User: The target is the HicB-like antitoxin of toxin-antitoxin system domain-containing protein from Moraxella.

Target sequence: MKLFSVAIRQEDDTFHAQVPDLPEIHVIGDSIADTINKVRSTLIGHLQKLADDGSDLPQPENITNHLTNPKFAGQTWAMISLNSMLFNSKQKPFNLHLPRALLTQIQAQIGYDEHDIKAFILKAIEHELANA

Starting minibinder: MRRFLREAGRFANVIVLIHGRTARFQYAGGDPEGEESLDDPDFQAVAERFVAESQRKLDAYLSDAGIDDPEQAREALRAAREAAR

Predicted structure:
Amino acid sequence: MKLFSVAIRQEDDTFHAQVPDLPEIHVIGDSIADTINKVRSTLIGHLQKLADDGSDLPQPENITNHLTNPKFAGQTWAMISLNSMLFNSKQKPFNLHLPRALLTQIQAQIGYDEHDIKAFILKAIEHELANA
Amino acid sequence: MRRFLREAGRFANVIVLIHGRTARFQYAGGDPEGEESLDDPDFQAVAERFVAESQRKLDAYLSDAGIDDPEQAREALRAAREAAR
Repeated sequence: MKLFSVAIRQEDDTFHAQVPDLPEIHVIGDSIADTINKVRSTLIGHLQKLADDGSDLPQPENITNHLTNPKFAGQTWAMISLNSMLFNSKQKPFNLHLPRALLTQIQAQIGYDEHDIKAFILKAIEHELANA
Repeated sequence: MRRFLREAGRFANVIVLIHGRTARFQYAGGDPEGEESLDDPDFQAVAERFVAESQRKLDAYLSDAGIDDPEQAREALRAAREAAR
């Protein structure tokens, strides 16, 4: 399980929540409890999409690292744990050993970023499977 | 079956509510089970132990129901999430 920090700010009658480890997640609720439930649902959906896309899941930082960030000063905090079974990828990991010359050709074309190399290989495999 | 899945869903999620410098640990929809200060240098380890206990309770609950396959467990937890909506 992973512990994600949630920073909550009240504006008038509404509550605004952010997940510092995933700043694209921003929800609005009518109470702290409502807001936390919405963050949980949004976070599960986001992580499931990342897992289904084959992306690496984010590693949440310790809340103490977020508490010292002045961006979130004065906010109310919560933490949400999620069971990893809710967003495990349907894909199975395996090791692939590439001939060094082939890896060098890929790197010359798209660079050295491991995620970019993985995406390149997967796209090539998908293209080959689609050509009957 | 829905009541069972709803109870399993409670242990699948832990909420920590923080008021000032005090954290209260609870299962989703439950009463607080414990407290810890954010000023405790061991705070993260305490939080992780509570989460690990939640996992053990979930595993025991699924085992009692005869659910020990990861895919079956994932579908049961998804159904519990939908029912809690």

All structures and outcomes discussed here are computed predictions, unverified by measurement.

Does Ala73Arg in the binder weaken its interaction with the target?

Model: No, the interaction is predicted to tighten. Ala73, in the binder's third helix, only grazes target Met85, whereas arginine rests against it, probably thanks to its longer chain. Binder Val51 loses contact with target Ser81, but this variant becomes the reference, the design on which further substitutions build.

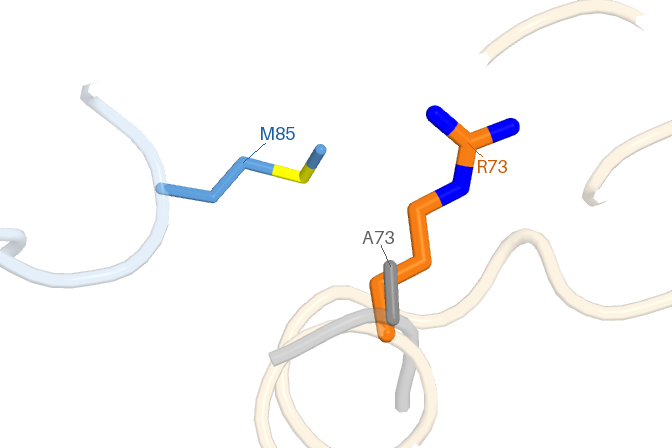
Ala73Arg beside target Met85, with the old side chain in gray, the new one in orange and the target in blue. These views use one predicted model apiece and draw its polar contacts as dashes; the text follows the consensus of the predictions, so the two can differ.

User: Tell me plainly whether Arg81Glu helps or harms binding.

Model: It helps, by prediction. In the third helix, arginine hardly reaches target Ile44 and Leu86. Glutamate sits against both and forms a salt bridge with target Arg40, suggesting that a negative charge suits this spot. Among other gains, binder Arg78 hydrogen-bonds to the backbone of target Leu86. Glu81 joins the reference.

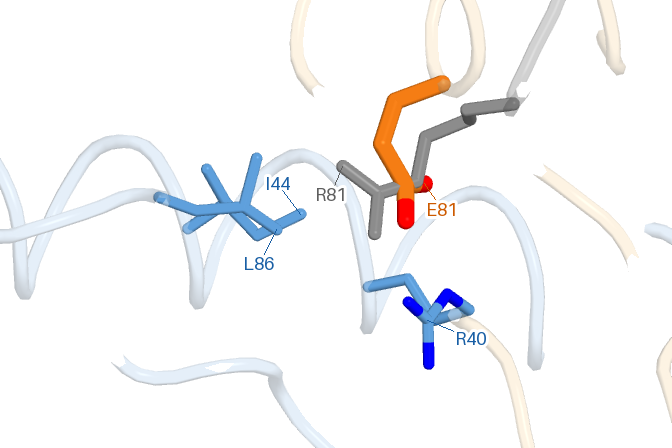
Arg81Glu with target Arg40, Ile44 and Leu86.

User: State how Val16Ile alters the interaction.

Model: It leaves the modelled interaction about the same. Both residues, in the binder's first strand, pair backbones with target Met79 and lie against it. Isoleucine also reaches target Leu3, while contacts elsewhere come and go. The site seems to accept either branched hydrophobic side chain, and the reference keeps valine.

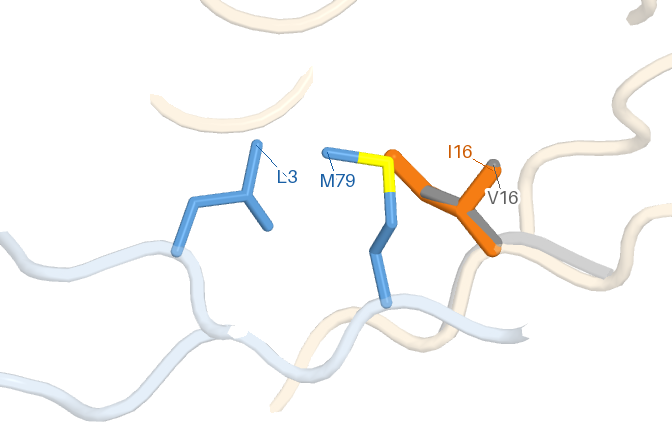
Val16Ile with target Leu3 and Met79.

User: Does Glu71Gln improve complementarity at the interface?

Model: No, predicted binding is essentially unchanged. Glu71, in the binder's third helix, only brushes target Gln91, and glutamine finds no lasting partner. The charge apparently matters little this far out, and the reference stands.

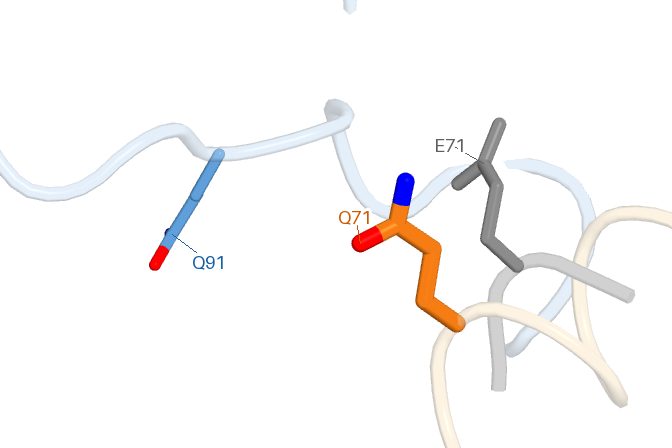
Glu71Gln with target Gln91.

User: Does Val14Asp weaken the interaction?

Model: Yes, it is predicted to weaken it greatly. Valine, in the first strand, nestles against target Ser81 and pairs with its backbone. Aspartate still hydrogen-bonds to that serine but loses the packing and the backbone bonds. A charged residue poorly suited to strands probably disrupts the pairing. Valine stays.

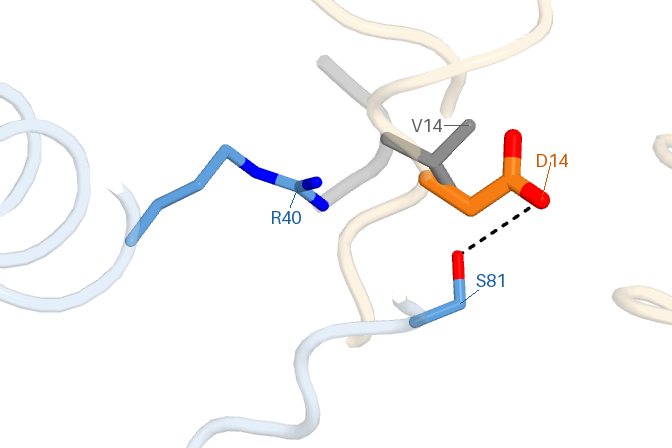
Val14Asp with target Arg40 and Ser81.

User: Tell me plainly whether Ile15Val helps or harms.

Model: Neither, really, in the predictions. Both side chains at this strand position meet target Ile36, so the smaller one seems sufficient, although hydrogen bonds to target Asn62 and Leu86 drop out elsewhere. The reference retains isoleucine.

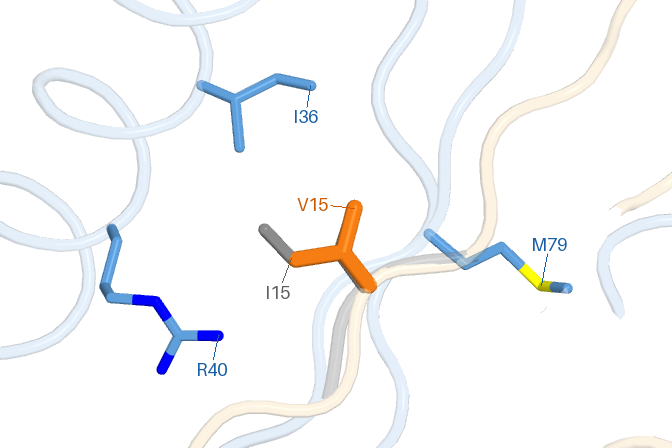
Ile15Val with target Ile36, Arg40 and Met79.

User: How does Val16Gln alter the interaction?

Model: The computed interaction is sharply diminished. Glutamine preserves the backbone bond and packing with target Met79, but binder Val14, Gln44 and Val51 lose contacts with target Ser81, Asn62 and Leu3, respectively. A polar amide in this hydrophobic patch may unsettle its surroundings. The substitution is set aside.

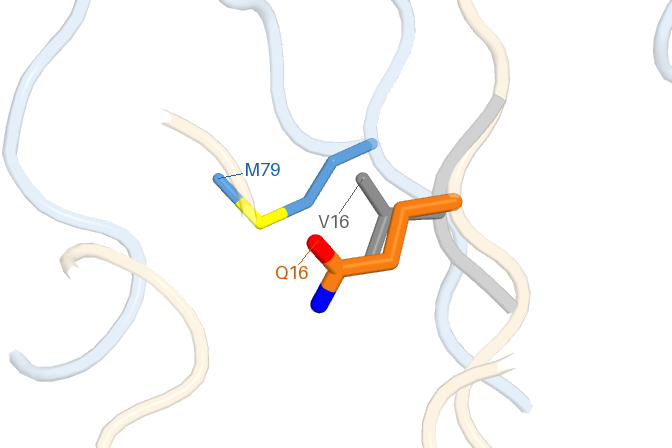
Val16Gln with target Met79.

User: Does Leu77His improve complementarity?

Model: No, predicted binding worsens. From the third helix, leucine touches target Asn83, Met85 and Leu86. Histidine adds a hydrogen bond to that asparagine but loses target Leu86, as does binder Arg78. A flat, polar ring seems a poorer fit than leucine, which remains.

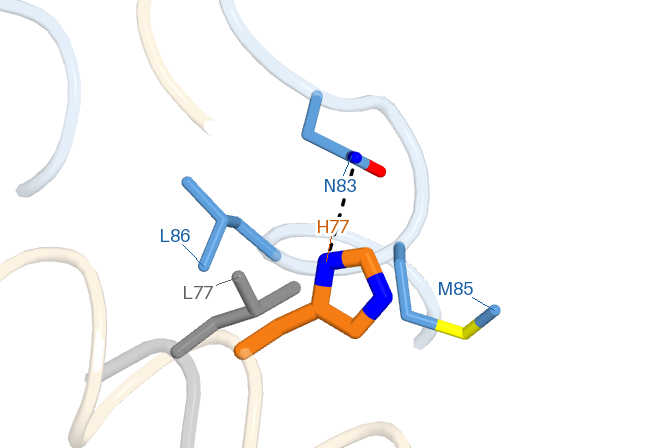
Leu77His with target Asn83, Met85 and Leu86.

User: Does Val51Tyr weaken the interaction?

Model: Yes, it weakens the modelled interaction. Valine, in the second helix, fits among target Met1, Leu3 and Ser81. Tyrosine gives up the leucine contact, and binder Val14 no longer rests against target Ser81. The ring is probably too bulky here, and valine is kept.

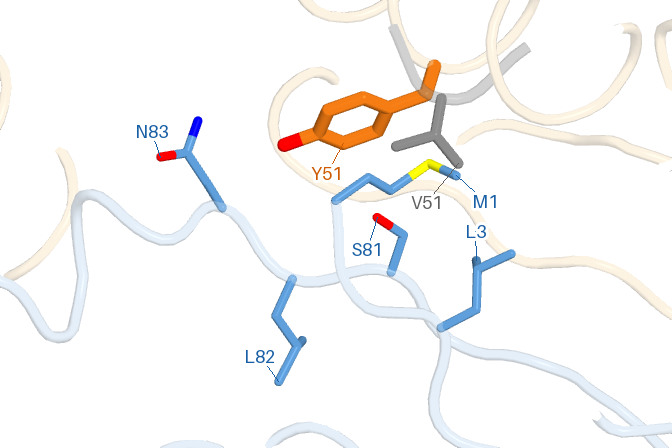
Val51Tyr with target Met1, Leu3, Ser81, Leu82 and Asn83.

User: Tell me plainly whether Pro70Arg helps or harms.

Model: Neither, as far as predicted binding goes. Proline, in the third helix, just skims target Met85, and arginine makes no persistent contact. The position appears peripheral, and the reference is unchanged.

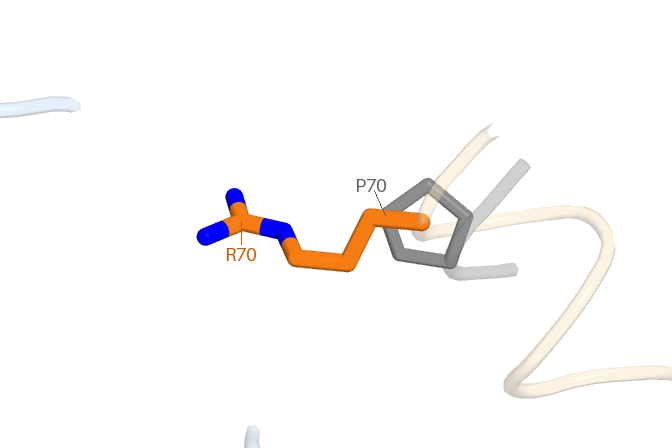
Pro70Arg, with no target residue close enough to draw.

User: State how Glu81Ala alters the interaction.

Model: The predicted interaction is diminished. Alanine cannot form the salt bridge with target Arg40 and scarcely reaches target Ile44 and Leu86. A new salt bridge between binder Arg78 and target Asp52 apparently fails to compensate. Glutamate stays, likely contributing both charge and packing.

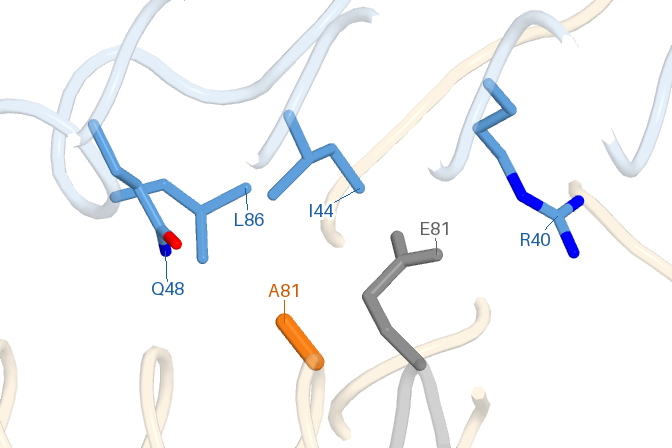
Glu81Ala with target Arg40, Ile44, Gln48 and Leu86.

User: Does Ala12Asn improve complementarity?

Model: Yes, predicted binding improves greatly. Alanine, in the first helix, makes only glancing contact with target Met1 and Ser81. Asparagine hydrogen-bonds to target Asn83, while its backbone bonds to target Arg40 and Ser81. This polar network seems to outweigh some packing lost by binder Arg74 and Leu77. The variant becomes the reference.

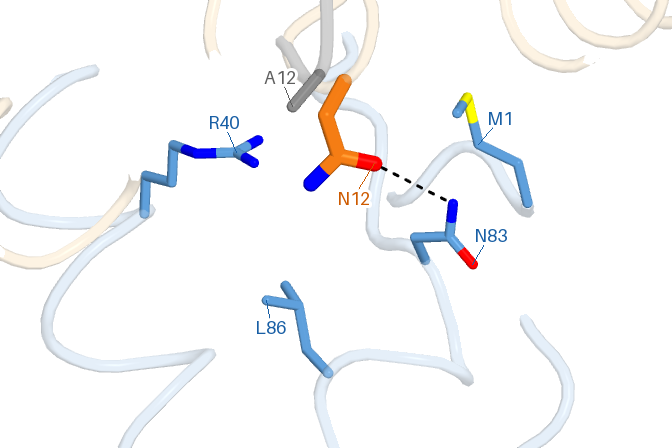
Ala12Asn with target Met1, Arg40, Asn83 and Leu86.

User: Does Asn12Arg weaken the interaction?

Model: Yes, a large weakening is predicted. The asparagine's hydrogen bonds vanish, and arginine brings a positive charge close to target Arg40, which also loses its hydrogen bond with binder Asn13. Repulsion probably compounds the loss of the network. Asparagine is retained.

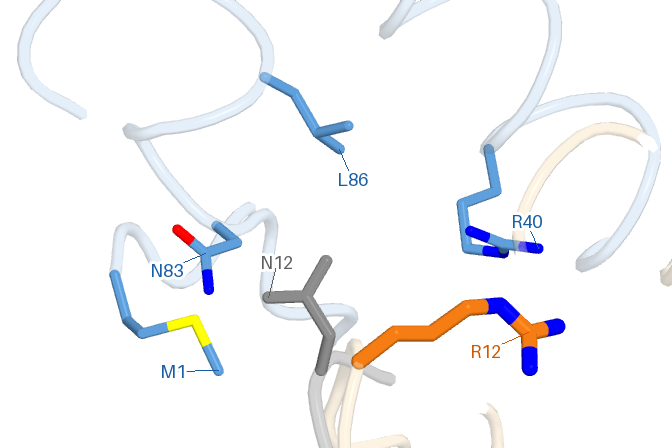
Asn12Arg with target Met1, Arg40, Asn83 and Leu86.

User: Tell me plainly whether Leu77Tyr helps or harms.

Model: It harms predicted binding. In the current reference, leucine leans on target Met85. Tyrosine keeps that contact and adds target Asn83, so the contacts do not explain the decline. Taken with histidine, it suggests that rings suit this position less well than leucine, which stays.

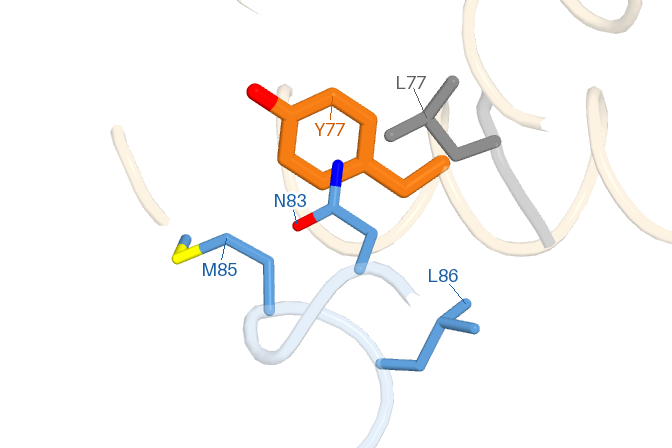
Leu77Tyr with target Asn83, Met85 and Leu86.

User: How does Gln44Asp alter the interaction?

Model: It leaves the computed interaction essentially unaltered. Both residues, in the second helix, touch and hydrogen-bond to target Asn62. Aspartate adds a bond to target Thr64, while binder Gln55 slips off target Met1. The extra bond may merely replace one to water. Glutamine remains.

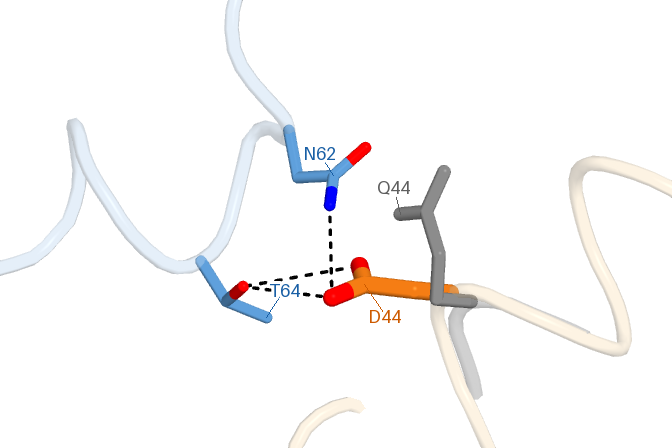
Gln44Asp with target Asn62 and Thr64.

User: Does Phe11Leu improve complementarity?

Model: Yes, binding is predicted to improve. Either residue at this first-helix position only grazes target Met1, so direct contacts offer no explanation. The benefit may be indirect, since binder Val16 now meets target Leu3 and binder Arg73 settles against target Met85. Leu11 enters the reference.

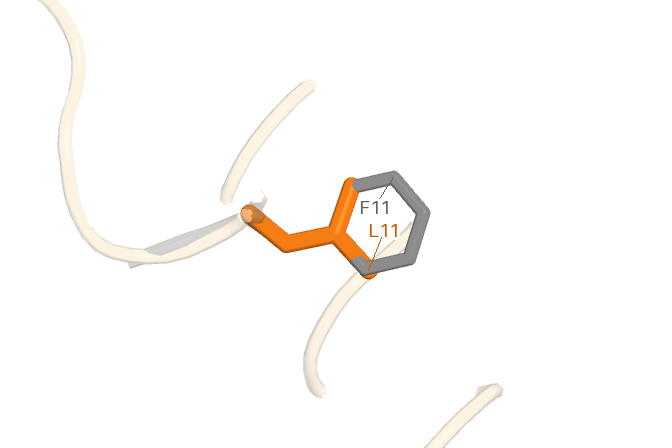
Phe11Leu, with no target residue close enough to draw.

User: Does Asn12Pro weaken the interaction?

Model: Yes, the modelled interaction is far weaker. The bonds to target Arg40, Ser81 and Asn83 disappear, leaving proline without a stable contact. It has no polar side chain and constrains the backbone, which probably rules out that network. The reference keeps asparagine.

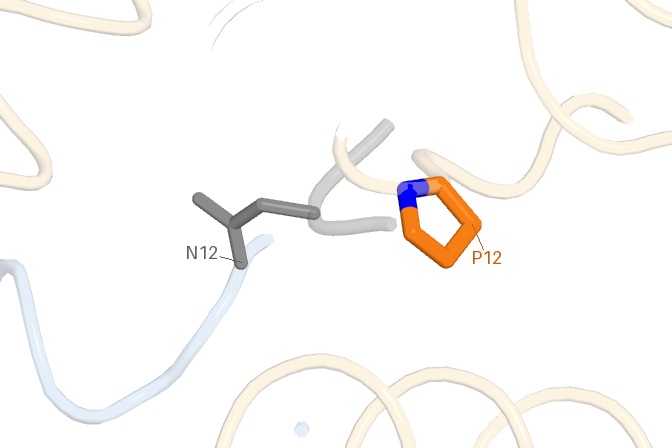
Asn12Pro, with the old binder laid onto the new pose and no target residue close enough to draw.

User: Tell me plainly whether Val16His helps or harms.

Model: It harms predicted binding severely. Histidine holds on to target Met79 but loses target Leu3, and binder Asn12 and Val14 each lose a contact with target Ser81. As with glutamine, a larger polar group seems to disturb the paired strands. Valine stays.

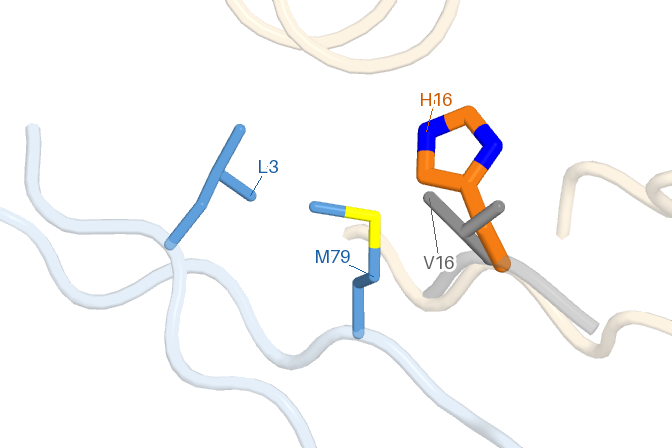
Val16His with target Leu3 and Met79.

User: Which design comes out best overall?

Model: The one carrying Phe11Leu + Ala12Asn + Ala73Arg + Arg81Glu. It is predicted to bind far better than the starting design, and its interface is modelled with confidence.

Final sequence: MRRFLREAGRLNNVIVLIHGRTARFQYAGGDPEGEESLDDPDFQAVAERFVAESQRKLDAYLSDAGIDDPEQRREALRAAEEAAR

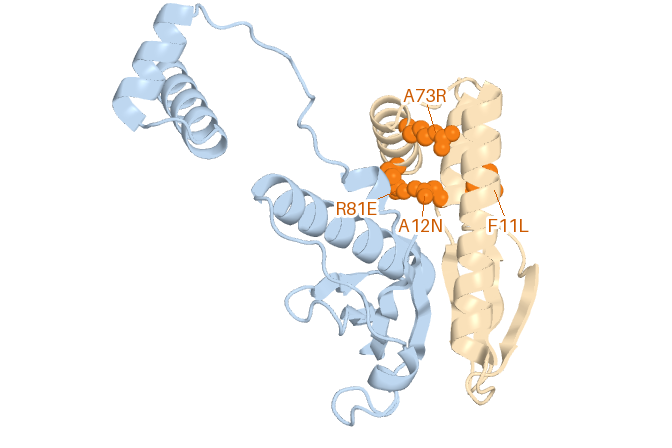
The final complex, with the target in pale blue, the binder in pale orange and the side chains of Phe11Leu + Ala12Asn + Ala73Arg + Arg81Glu as orange spheres.

User: What does this target want from a binder?

Model: The predictions favor a binder strand whose Val14, Val16 and Ile18 pair with the backbones of target Ser81, Met79 and Trp77. Branched hydrophobic side chains suit this strand, with valine and isoleucine about equal at binder positions 15 and 16. Alongside it, binder Phe43 covers target Ile63 and Met79, and the binder's compact Val51 meets target Met1 and Leu3.

Around target Arg40, they favor asparagine at binder position 12, which also bonds to target Asn83, and glutamate at 81 for the salt bridge. Binder Arg73 and Leu77 supply aliphatic surface for target Met85, and leucine is preferred over phenylalanine at binder position 11. The substitutions at binder positions 44, 70 and 71 make little difference.

In the binder, the predictions argue against tyrosine at 51, histidine or tyrosine at 77 and alanine at 81. The largest expected losses come from aspartate at 14, glutamine or histidine at 16, and arginine or proline at 12.